Mutating an antibody Fv against an acyl-CoA thioester hydrolase

The target is an acyl-CoA thioester hydrolase from Hyphomicrobiales: MSGLVTFVGVAHPWMCDVMGHMNVRHYAAMFDDASFQLLGHIAGKIPDAGFGWADMRSTTEYKREVQAGDLLTIRSHVVKIGRSSLTFRQTMVGSLDGELRAVNETTTVHFDQVARRSMPLEPEMRVRAEQLLAE

The starting Fv, with VH and VL each numbered sequentially: VH: DVQLVESGGGLVQPGGSLRLSCTVSGIFRRSNGITWVRQAPGKGLEYIGYITNSGSTRYADSVKGRFTISKDTSKNTVYLQMNSLRAEDTAVYYCARDRRALSALDLWGQGTLVTVSS VL: DIQMTQSPSTLSASVGDRVTITCQSSQNISDDSSVSWYQQKPGKAPKLLIYWDKTLQSGVPSRFSGSGSGTEFTLTISSLQPDDFATYYCAGREFGKLITFGQGTKLEIK

All structures and binding effects here are computed, and only experiments could confirm them.

What happens when VH Ala101 is mutated to Arg? This step is predicted to be strongly deleterious. The alanine, in CDR-H3, sits against target Arg126 and Glu130 and hydrogen-bonds to Glu130 through its backbone. With arginine, the complex cannot be modelled reliably. A long, positive side chain probably crowds the target helix and may repel Arg126.

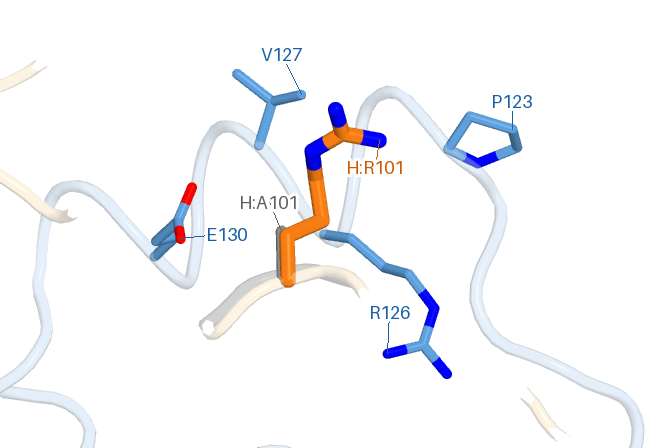
VH Ala101 to Arg, with the old side chain gray, the new one orange, and target Pro123, Arg126, Val127 and Glu130 blue. The close-ups each come from a single predicted structure, whose polar contacts are dashed; the text counts only contacts that most of the models share.

How do VH Arg100 to Phe, VH Ala101 to Val, VL Ser33 to Trp and VL Phe95 to Tyr fare together? They are predicted to be very harmful. In the baseline, both VH residues hydrogen-bond to target Glu130, VL Ser33 bonds to target Arg83, and VL Phe95 rests on target Lys80, Ile81 and Leu133. The variant has no convincing binding mode. Added bulk may be responsible, but no single mutation can be blamed.

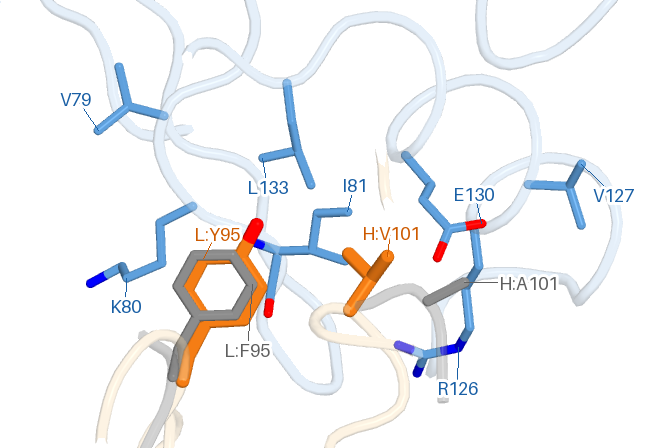
VH Ala101 to Val and VL Phe95 to Tyr, overlaid on the earlier pose near target Lys80, Ile81, Arg126 and Glu130.

What about VH Arg100 to Tyr alone? It is predicted to be deleterious. Tyrosine keeps the backbone hydrogen bond to target Glu130 and the contact with Leu133, but gives up arginine's salt bridge to target Glu135. The baseline stays.

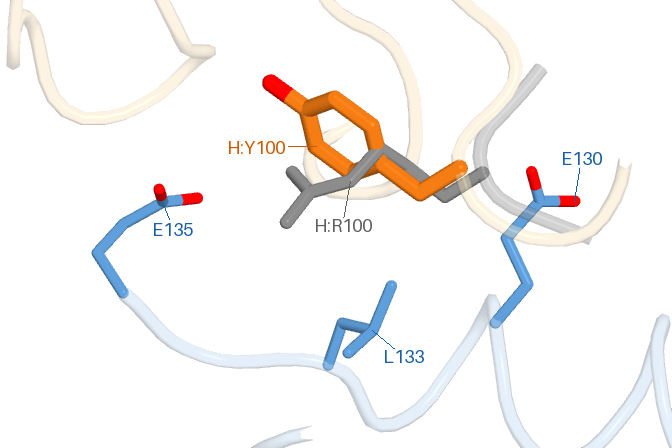
VH Arg100 to Tyr beside target Glu130, Leu133 and Glu135.

And VH Arg100 to Gln? This mutation is predicted to be beneficial and enters the baseline. Glutamine keeps and loses the same contacts as tyrosine, while VL Phe95 slips off target Ile81. The salt bridge therefore seems dispensable, and the contacts do not explain why the two replacements differ.

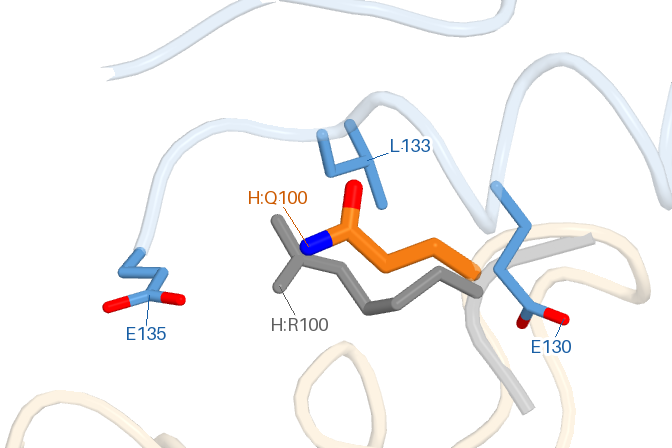
VH Arg100 to Gln beside target Glu130, Leu133 and Glu135.

What follows from VH Ser54 to Asp, VH Arg99 to Ile, VL Ser33 to Gly and VL Ser34 to Asn? The set is predicted to be highly deleterious, leaving the Fv's placement uncertain. Isoleucine cannot reproduce the salt bridge from VH Arg99 to target Glu130, and aspartate puts a negative charge where VH Ser54 meets target Glu135. Either could hurt, as could changing the two VL serines near target Arg83.

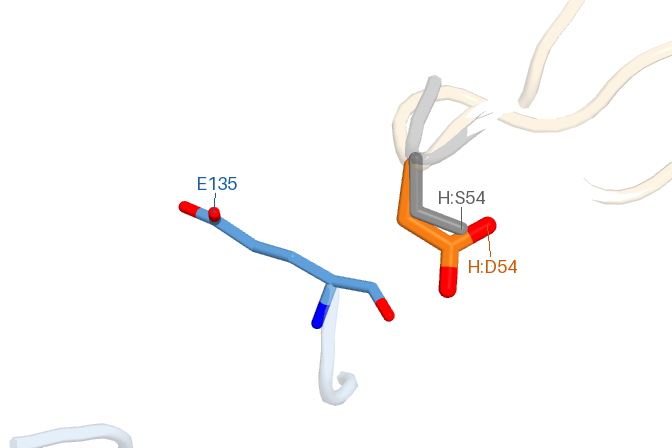
VH Ser54 to Asp, overlaid on the earlier pose near target Glu135.

How does VL Phe95 to Tyr do by itself? It is predicted to be harmful. This CDR-L3 ring still lies against target Lys80, but VL Asp32 no longer packs against that lysine, and VH Gln100 and Ala101 lose their backbone hydrogen bonds to target Glu130. One extra hydroxyl may be enough to alter how both chains sit.

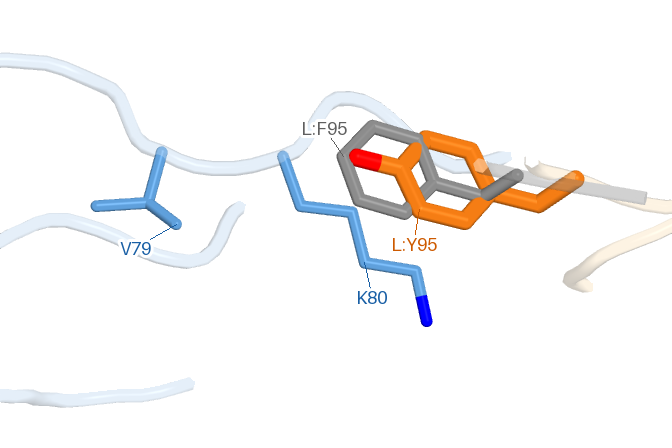
VL Phe95 to Tyr beside target Val79 and Lys80.

What if VL receives Ile29 to Gly, Asp31 to Thr, Asp53 to Glu and Phe95 to Leu? The step is predicted to be strongly deleterious. VL Asp31 hydrogen-bonds to the backbone of target Arg83, Ser84 and Ser85 and to the Ser85 side chain, whereas threonine bonds only to Arg83, through its own backbone. VL Glu53 keeps the salt bridge to target Arg83, and VL Leu95 still meets target Lys80. The Fv shifts, gaining hydrogen bonds to target Ile81 and Arg126 but losing some VH contacts with Glu130. Loss of the aspartate's network is a plausible cause, though it is not tested alone.

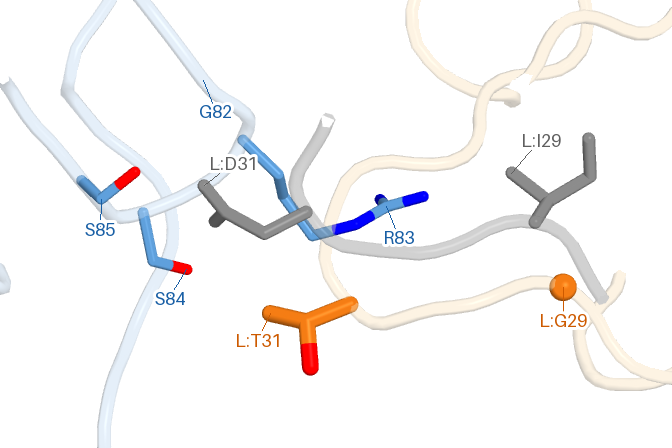
VL Asp31 to Thr and Ile29 to Gly beside target Gly82, Arg83, Ser84 and Ser85.

What is the effect of VH Ser54 to Ala with VL Ser33 to Ala, Ser34 to Asp and Phe95 to Ile? These are predicted to be very harmful, and no dependable complex emerges. In the baseline, VH Ser54 touches target Glu135, the VL serines lie by target Arg83, and VL Phe95 meets target Lys80. A branched side chain may be a poor substitute for the flat ring, but the effects cannot be separated.

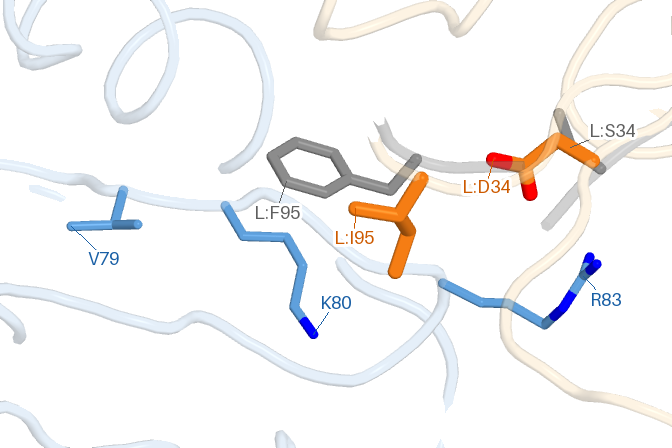
VL Phe95 to Ile and Ser34 to Asp, overlaid on the earlier pose near target Val79, Lys80 and Arg83.

How about VH Thr52 to Ser, Ser54 to Gly and Asp98 to Leu, plus VL Phe95 to Trp? The combination is predicted to be helpful, and all four join the baseline. Tryptophan reaches target Ile81 and Leu133 as well as Lys80, as suits a broad ring on a largely nonpolar patch. In CDR-H2, VH Ser52 hydrogen-bonds to target Glu135, where the baseline threonine has no lasting contact, and VH Gly54 bonds to it through its backbone. VH position 98 makes no stable contact before or after. The credit belongs to the group.

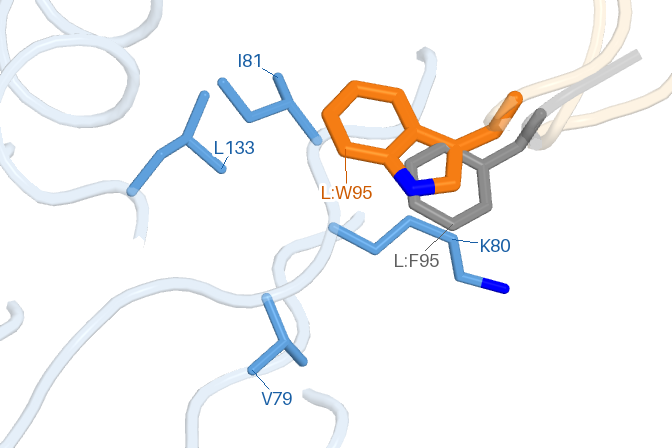
VL Phe95 to Trp beside target Val79, Lys80, Ile81 and Leu133.

What comes of VH Arg30 to Pro, Asn53 to Met, Arg58 to Asn and Gln100 to Phe? This set is predicted to be beneficial and is carried forward. Like glutamine, VH Phe100 touches target Leu133 and makes the backbone bond to Glu130. VH Arg30 only grazes target Glu135, and the new residues at 30, 53 and 58 make no persistent contact. A nonpolar ring may suit the leucine better, but the contacts leave the gain unexplained.

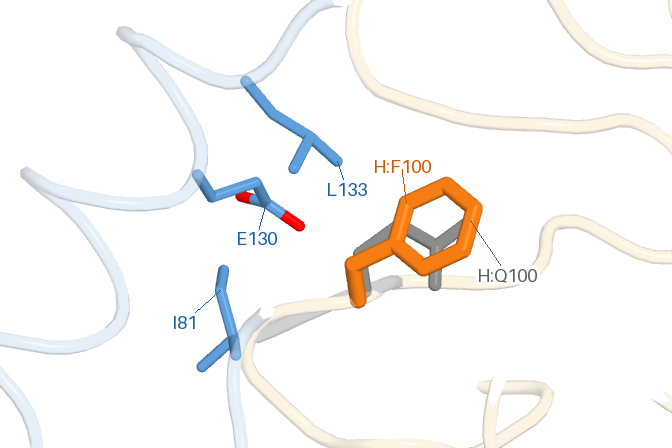
VH Gln100 to Phe beside target Ile81, Glu130 and Leu133.

What does VH Leu102 to Lys do? It is predicted to be neutral, and the baseline keeps leucine. Neither side chain engages the target consistently, which probably explains why this CDR-H3 position tolerates a charge.

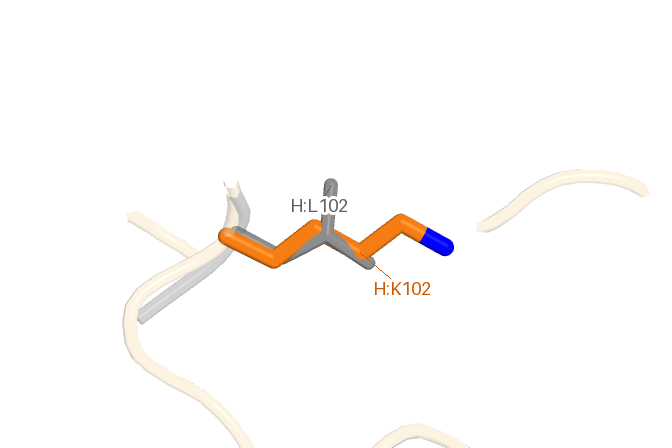
VH Leu102 to Lys, with no target residue near enough to draw.

How does the Fv respond to VH Arg99 to Lys with VL Ser30 to Thr, Asp31 to Tyr and Asp32 to Ala? The step is predicted to be severely deleterious, with no trustworthy model of the complex. It removes the VL Asp31 carboxylate from the target's Arg83 loop and the salt bridge between VL Asp32 and target Lys80. These losses seem likelier culprits than the conservative swaps at VH Arg99, which pairs with target Glu130, and VL Ser30, whose backbone bonds to target Arg83, but none is isolated.

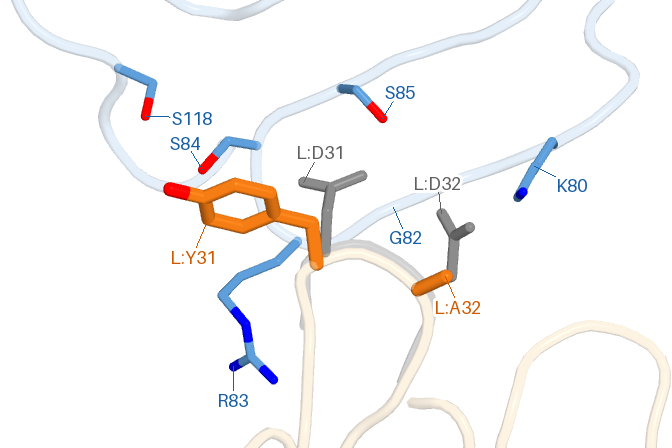
VL Asp31 to Tyr and Asp32 to Ala, overlaid on the earlier pose near target Lys80, Gly82, Arg83, Ser84 and Ser85.

What about VH Ser31 to Thr and Ser52 to Met, with VL Ser30 to Gly and Asp32 to Pro? Together they are predicted to be very harmful, and the binding mode becomes unclear. VH Ser31 nestles against target Glu130 and Leu133, where a methyl group may not fit. Methionine lacks the hydroxyl that bonds to target Glu135, and proline cannot pair with target Lys80. Glycine and proline might also reshape CDR-L1 beside target Arg83.

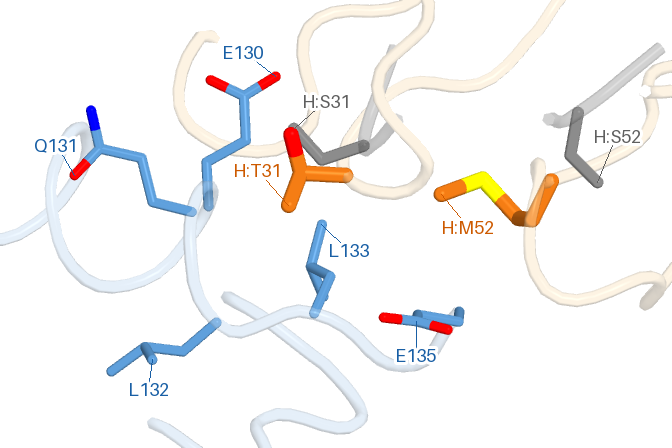
VH Ser31 to Thr and Ser52 to Met beside target Glu130, Gln131, Leu133 and Glu135.

What happens with VH Ser31 to Gly and VL Ser34 to Tyr, Trp52 to Asp and Asp53 to Ser? This is predicted to be strongly deleterious, and the Fv cannot be placed with any certainty. In CDR-L2, VL Trp52 covers target Gly82, Arg83 and Arg126, while VL Asp53 forms a salt bridge with Arg83. Removing both ring and charge plausibly hurts, though the lost VH Ser31 contacts and the bulk at VL position 34 may contribute.

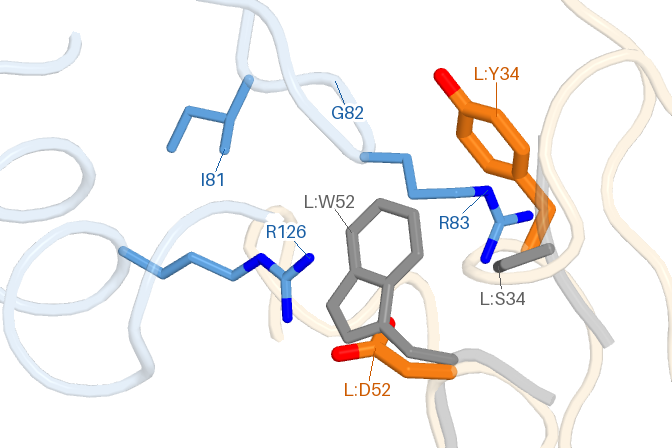
VL Trp52 to Asp and Ser34 to Tyr, overlaid on the earlier pose near target Ile81, Gly82, Arg83 and Arg126.

Which design is best overall? It carries VH Pro30, Ser52, Met53, Gly54, Asn58, Leu98 and Phe100 with VL Trp95. It is predicted to be far better than the start, and its interface is modelled with confidence.

Its sequence is: VH: DVQLVESGGGLVQPGGSLRLSCTVSGIFRPSNGITWVRQAPGKGLEYIGYISMGGSTNYADSVKGRFTISKDTSKNTVYLQMNSLRAEDTAVYYCARLRFALSALDLWGQGTLVTVSS VL: DIQMTQSPSTLSASVGDRVTITCQSSQNISDDSSVSWYQQKPGKAPKLLIYWDKTLQSGVPSRFSGSGSGTEFTLTISSLQPDDFATYYCAGREWGKLITFGQGTKLEIK

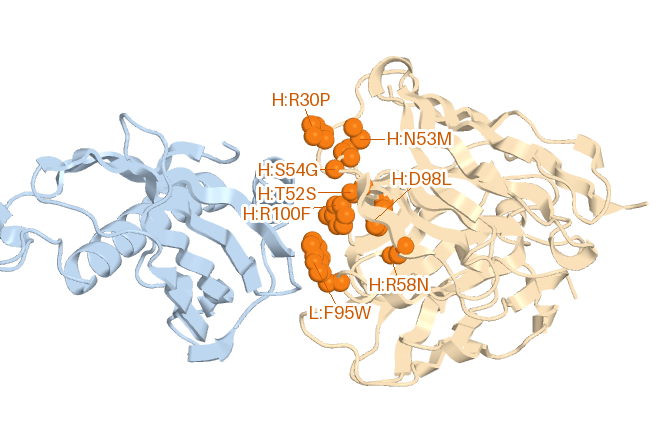
The whole final complex, with the target pale blue, the Fv pale orange and side chains that differ from the start as orange spheres.

What does this target want from a binder? Along target Lys80 to Ser85, the predictions favor acidic and aromatic VL residues. VL Asp31 hydrogen-bonds to the loop, while VL Asp32 and Asp53 pair with target Lys80 and Arg83, respectively. VL Trp52 covers target Gly82, Arg83 and Arg126, and VL Trp95 spans target Lys80, Ile81 and Leu133.

Around target Glu130, they favor a positive VH Arg99, small residues at VH 31 and 101, and backbone hydrogen bonds from VH 100 and 101. Gln or, with its accompanying mutations, Phe serves at VH 100. Target Glu135 is met by small polar residues, VH Ser52 and Ser56 in the final model.

The predictions argue most directly against Arg at VH 101 and Tyr at VH 100 or VL 95, each tested alone. Grouped mutations also suggest avoiding changes that strip away the VL aspartates or tryptophan around target Lys80 and Arg83.